Designing a minibinder against a calponin-homology domain

The starting design is a 77-residue minibinder that lays its first and third helices against a mostly helical face of a calponin-homology (CH) domain-containing protein from Euteleostomi.

Target sequence: MIYTDWANHYLAKSGCPRLIKDLTQDIADGVLLAEIIQIIANEKVEDINSCPRSQSQMIENVDACLSFLEARGVNVQGLSSEEIWNGNLKTILGLFFNLSRYKQQQQQQQQYYQSLLELQQQVTHQATGAATTSHHKTQDMQSRSSIQ

Starting design: SISREELEEKLNDIQVDFFELLADGEITPSNMDEAEDEMVRRIKEADPELSDEEAEEIADSLFSEIIPLYRFMRSDD

In silico complex, binder last:
């Protein structure tokens, strides 16, 4: 399954000792799901119980994950934490679809910003090159000449 | 008629379903036109008040998103 391979790539890259073996079962308690989200967002998900012992604690973990994603503009509309805890495949596929779109958008923004930085450096280099041929130095010398 | 939020949920569900078909190899270049026609049909079922043109524009938009996403997920390092 594409989502399992994709999420496991991030888990492995981060050095997480746990990988997904069964997508619906392994994310149900919210702990591994929070880990995946933290790696993708490069930000800690708050209010996660790392050792949940009750259905209520597991659903609270999933709710914290959904709230974290919603705050960052990820579409969580129609995603029920109870359905995710229950292993509802369609709901879990919807969650990972929207999470993958979020990561794609993040990466597109980073590439765009990097392109702007490269253009800015080229413009600065051209301006600095002109100053190196003494046009800016001539202006500075003119200012110093006014000290006369 | 259905609410904007209800339609958005149904469209997201449709898009997720078609992404799964793409990822499983069920949608290929040879059947892409038929797959998009099926998506149009599903969109009109979700909101029967949409015109043919509106449903086709929505389907075009949704399909244009899932193909690059599939490529991204396959190549994302």

From helix 1, binder V16 and F19 cover target I2, Y3, L93, G94 and F97, while binder D17 forms a salt bridge with target K90. From helix 3, binder I66, L69, F72 and M73 extend the contact from target F97 toward W6 and Q107, and binder E65 pairs with target R101.

All structures and binding effects here come from computation rather than measurement. Every replacement is made in the binder and judged against the baseline, the best design so far.

1. Versus the starting design, the P68V/D76L variant is probably the stronger binder. D76 hydrogen-bonds to target W6, Y10 and Q107, whereas leucine rests against W6, H9 and Y10, an aromatic patch that plausibly suits a nonpolar partner. Position 68 only grazes the target either way, and binder N12 gains a hydrogen bond to target N98. Neither replacement is tested alone; both enter the baseline.

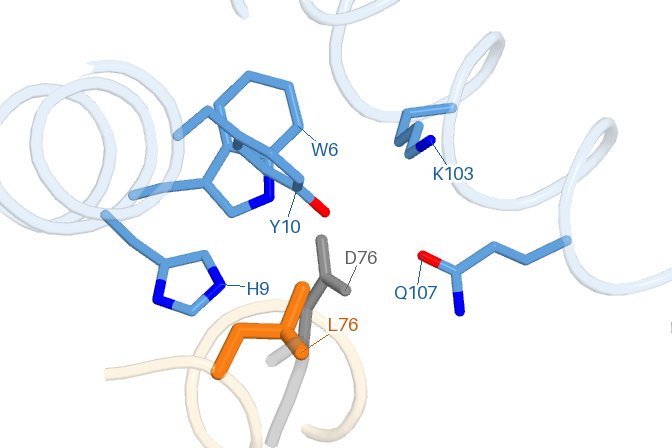
D76L beside target W6, H9, Y10 and Q107, with the old side chain gray, the new one orange and target residues blue. Throughout, dashed lines are the polar contacts of just the one model drawn; a bond that most other predictions lack is treated as absent in the text.

2. Q15E with D77N is predicted to preserve affinity. Position 15 stays against target F97 while its hydrogen bond to target R101 becomes a salt bridge, and N77 gains a backbone hydrogen bond to target H9. These bring no net advantage, so the baseline stands.

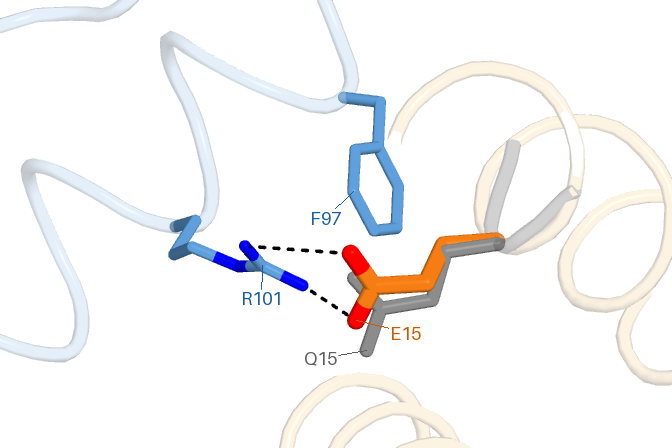
Q15E with target F97 and R101.

3. In the E9D/N12Q/E20F variant, the modelled interaction is weakened. The shorter D9 loses hold of target Q77, and binder Q15 loses its hydrogen bond to target R101. Q12 reaches target N75 as well as N98, and F20 meets target L93 as glutamate did, but apparently neither compensates.

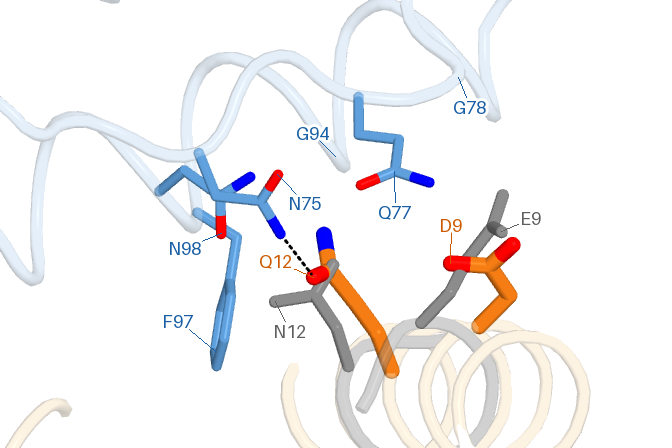
N12Q and E9D with target N75, Q77, G78 and N98.

4. Q15E with P29A leaves the binder no more or less sticky in the prediction. Loop position 29 has no lasting contact before or after, and E15 again pairs with target R101. The charge may add little because binder E65 already engages that arginine. Neither replacement is kept.

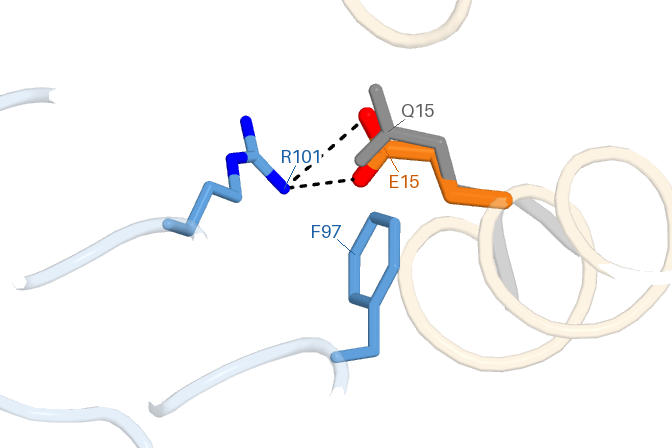
Q15E beside target F97 and R101.

5. In the D17S/E20D/L76V variant, predicted recognition is far poorer. The binder sits differently: position 17 gives up its salt bridge to target K90, V76 leaves the aromatic patch, and D20 meets target R101 instead of L93. With the whole arrangement altered, no single replacement can be blamed.

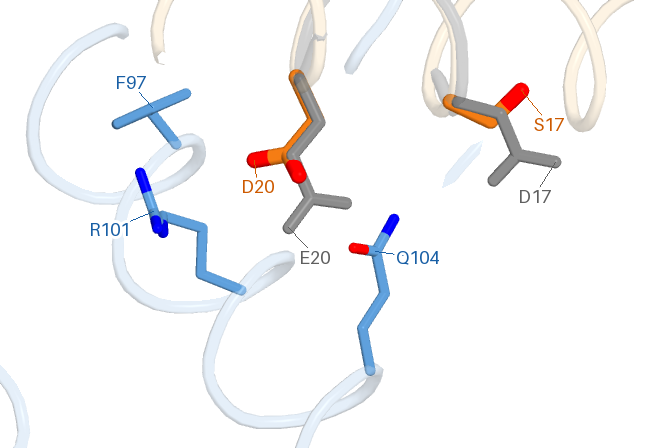
E20D and D17S with target F97, R101 and Q104, the old binder overlaid on the new pose.

6. Versus the baseline, the E5T/E20F/L76V variant is probably the weaker binder. T5 lets go of target Q77, and V76 retains target W6 and H9 but not Y10, suggesting that valine is too short for the patch. F20 stays against target L93, again without evident benefit.

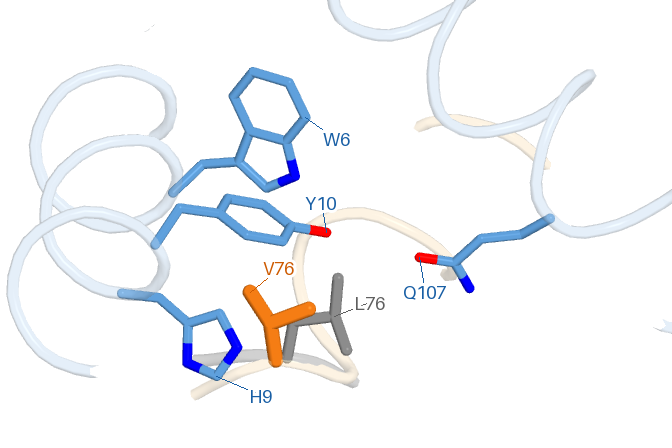
L76V with target W6, H9, Y10 and Q107.

7. A23I with L76E is predicted to reduce affinity. E76 hydrogen-bonds to target W6 and Y10 much as the original aspartate did, and placing a charge there may be costly. I23 still touches target I2, but binder F19 no longer does, perhaps through crowding. New contacts with target R144 and I147 do not offset the changes.

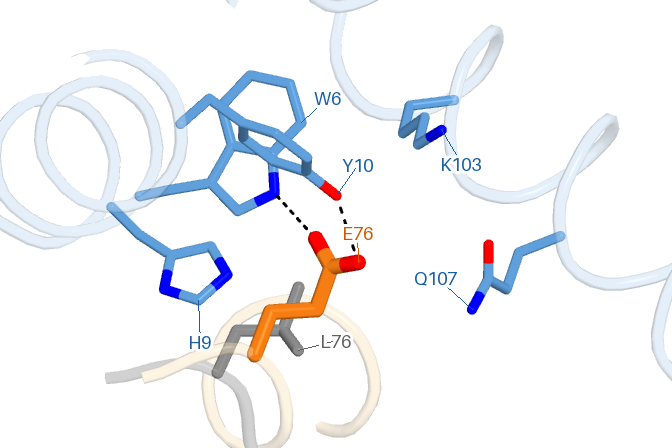
L76E with target W6, H9 and Y10, the old binder overlaid on the new pose.

8. In the F72S/M73Y/D77R variant, the computed interaction is greatly weakened. Serine trades the phenyl ring's broad contact with target K103, Q104 and Q107 for a hydrogen bond to Q104. Y73 keeps methionine's neighbors and hydrogen-bonds to target S100, while R77 merely brushes target D5. The binder shifts, and lost packing at 72 or extra bulk at 73 could be responsible.

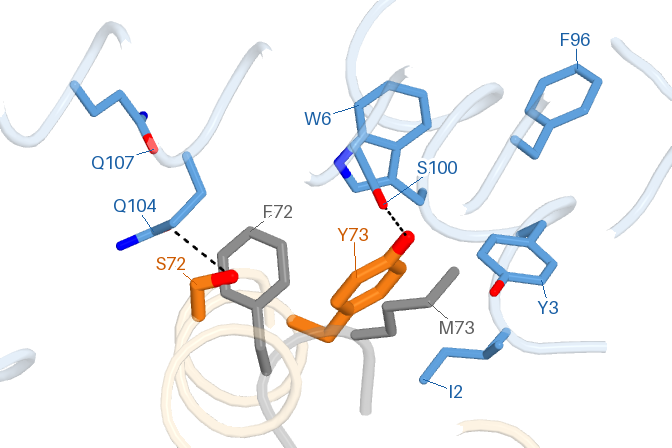
M73Y and F72S with target I2, Y3, W6, S100, Q104 and Q107.

9. V16A with E65A is expected to make the binder much less sticky. Alanine abandons the surface valine covers at target L93, G94 and F97, and A65 cannot pair with target R101. The binder slips, losing the contact between its I66 and target F97. Either loss could explain the drop.

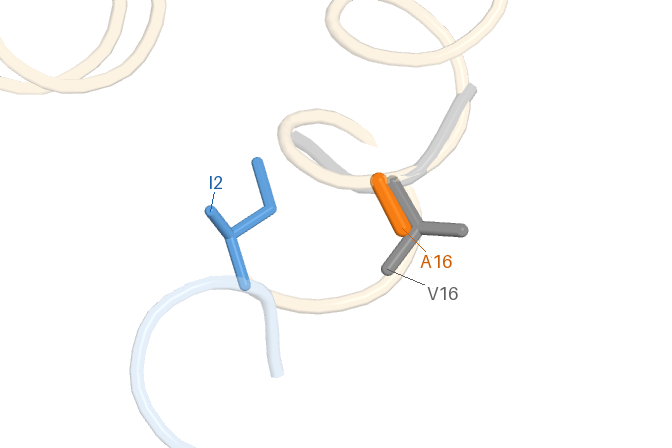
V16A with target I2, the old binder overlaid on the new pose.

10. In the V16Y/V68S/Y70I variant, modelled recognition is far poorer. Y16 touches target L93 and F97 but no longer G94, suggesting a site too shallow for a ring. Target I2 loses contact with binder positions 19, 23 and 70. New hydrogen bonds from S68 to target Q104 do not rescue the design.

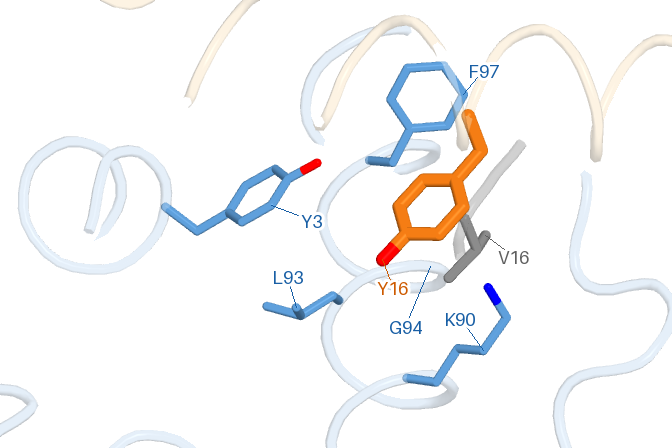
V16Y with target K90, L93, G94 and F97.

11. Versus the baseline, the E5I/A23V/L69Y variant is probably a much weaker binder. It cannot be placed reliably on the target, so its contacts are unknown. In the baseline, L69 nestles among target F97, S100, R101 and Q104, where tyrosine may not fit.

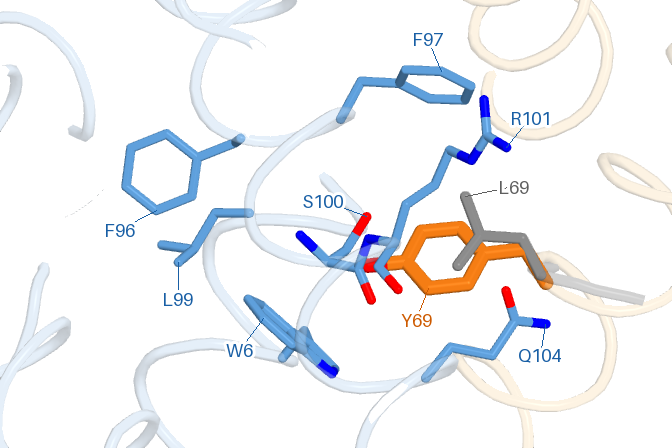
L69Y near target F97, S100, R101 and Q104, the variant overlaid on the earlier design's pose.

12. E5L, E20D and F72R together are predicted to reduce affinity sharply. Again no dependable binding arrangement emerges. Arginine would remove the ring at 72 and put a positive charge near target K103, though lost contacts with target Q77 and L93 could also contribute.

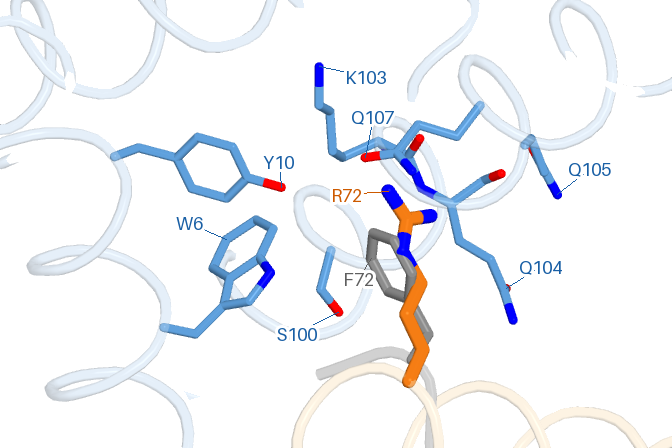
F72R near target K103, Q104 and Q107, the variant overlaid on the earlier design's pose.

13. In the L7F/E9L/V68P variant, the predicted interaction is preserved. Position 7 stays clear of the target, and L9 leans on target Q77 without glutamate's hydrogen bond. Proline's return at 68 has no evident cost, hinting that D76L mattered more in the first variant. The baseline is unchanged.

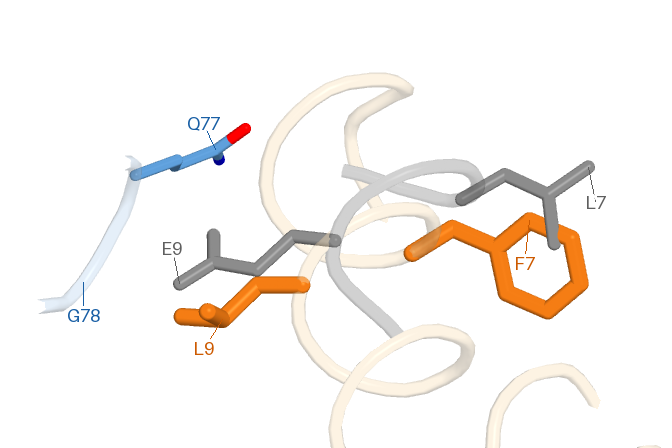
E9L and L7F with target Q77 and G78.

14. E20A, A23S and R71Y together render the binder stickier in the prediction. A20 largely withdraws from target L93, S23 keeps the contact with target I2, and position 71 has no stable partner before or after. Binder V16 now also reaches target K90. Small side chains may let helix 1 settle better, but the contacts do not clearly explain the gain. All three join the baseline.

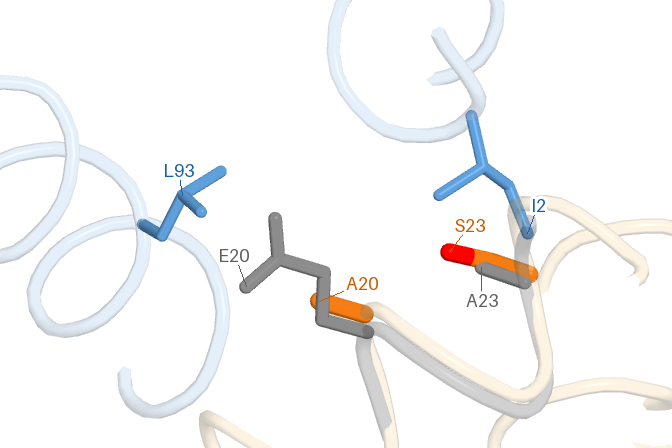
A23S and E20A with target I2 and L93.

15. In the D17V/F72Y/L76F variant, computed recognition is poorer. V17 forfeits the salt bridge to target K90, and Y72 hydrogen-bonds to target W6 while leaving K103 and Q107. F76 spans target W6, H9 and Y10, where the baseline's leucine now touches only H9, but this wider coverage seems insufficient to compensate.

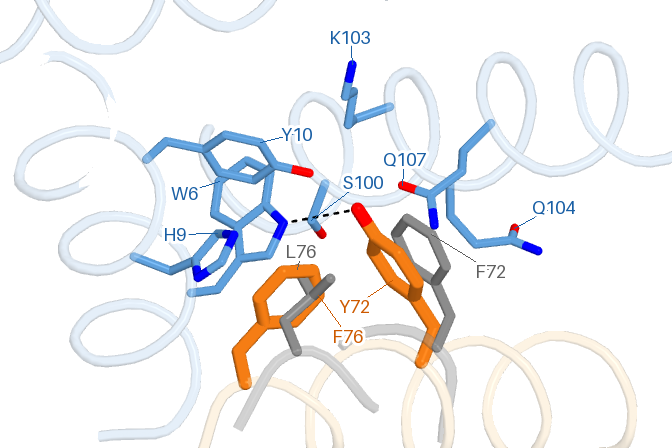
F72Y and L76F with target W6, H9, Y10, K103, Q104 and Q107.

16. Versus the baseline, the E9L/I66L/F72W variant is probably an equally good binder. L9 and L66 maintain contact with target Q77 and F97, respectively. W72 keeps phenylalanine's partners and adds target W6, so a larger ring appears acceptable. With no gain, the baseline stays.

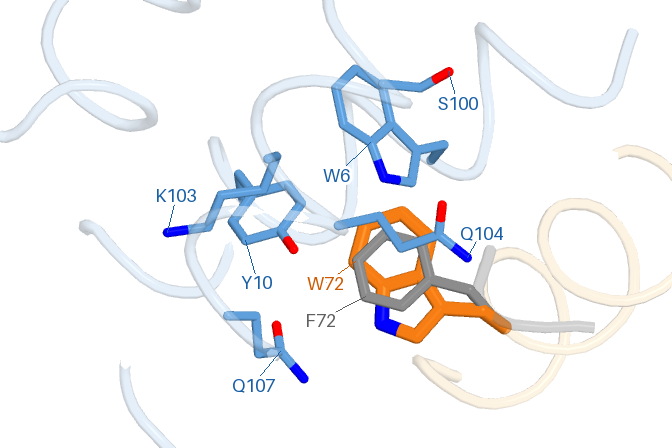
F72W with target W6, K103, Q104 and Q107.

17. D17P with I66N is predicted to reduce affinity severely. No trustworthy complex results. Proline removes the charge facing target K90 and may disrupt helix 1, while asparagine puts a polar group where isoleucine meets target F97.

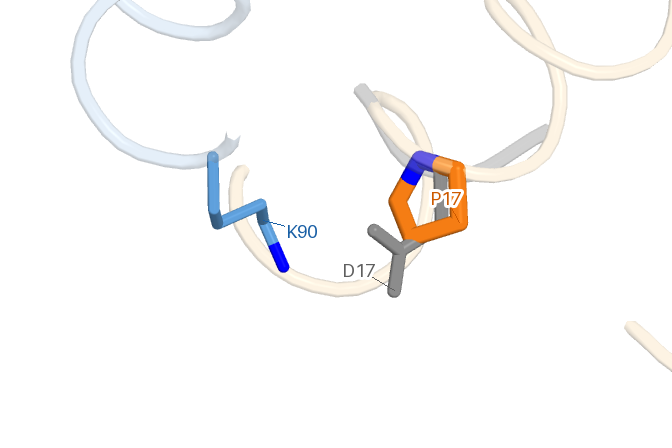
D17P near target K90, the variant overlaid on the earlier design's pose.

18. In the Q15E/V68F/M73G variant, the modelled interaction is greatly weakened. The binder's position is too uncertain to assign contacts. Q15E is tolerated in earlier variants, which points toward the other replacements. Glycine removes the side chain lying among target I2, Y3, W6 and S100 and may loosen helix 3, although an effect of F68 cannot be excluded.

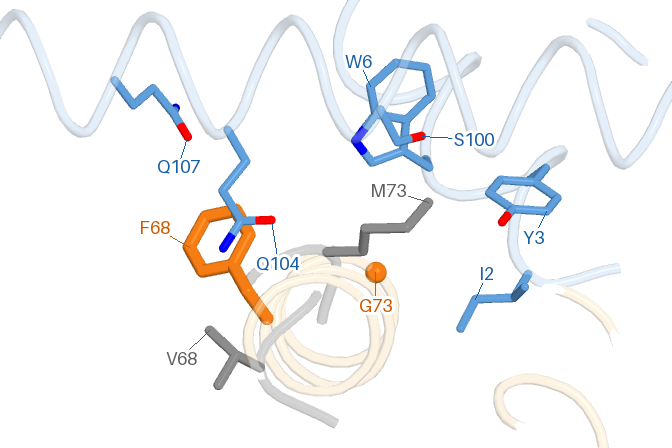
M73G and V68F near target I2, Y3, W6, S100 and Q104, the variant overlaid on the earlier design's pose.

The best design is variant 14, which carries E20A, A23S, P68V, R71Y and D76L. It is predicted to bind better than the starting design, and its interface is modelled with confidence.

Final design: SISREELEEKLNDIQVDFFALLSDGEITPSNMDEAEDEMVRRIKEADPELSDEEAEEIADSLFSEIIVLYYFMRSLD

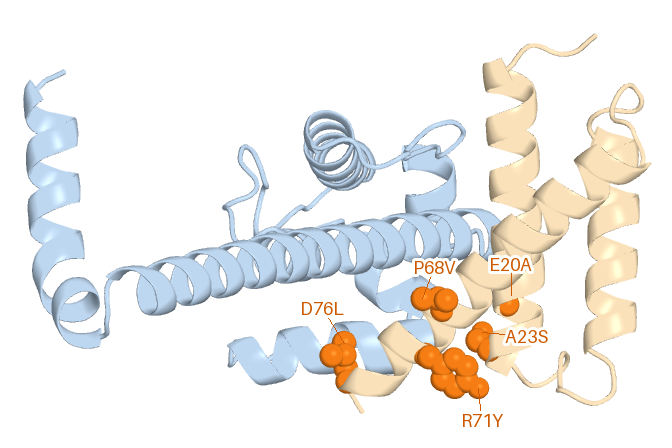
The final complex, with the target pale blue, the binder pale orange and side chains that differ from the start as orange spheres.

The predictions favor a closely fitted nonpolar center, although combined replacements make each positional preference an inference. The binder's V16, F19, I66, L69, Y70 and M73 cover target I2, Y3, W6, L93, G94 and F97. Position 16 appears to need valine's intermediate size, 66 an aliphatic chain, 69 leucine and 73 a long, flexible side chain. Position 72 suits phenylalanine or tryptophan against target K103, Q104 and Q107, and 76 suits leucine beside target H9.

Around this center, the predictions favor small residues at binder positions 20 and 23, and keeping the acidic D17 and E65 opposite target K90 and R101. Binder position 9 accepts glutamate or leucine, and 15 glutamine or glutamate. They argue against shrinking the central side chains, forcing rings into positions 16, 69 or 73, placing an acid at 76, and trading nonpolar contact for extra hydrogen bonds.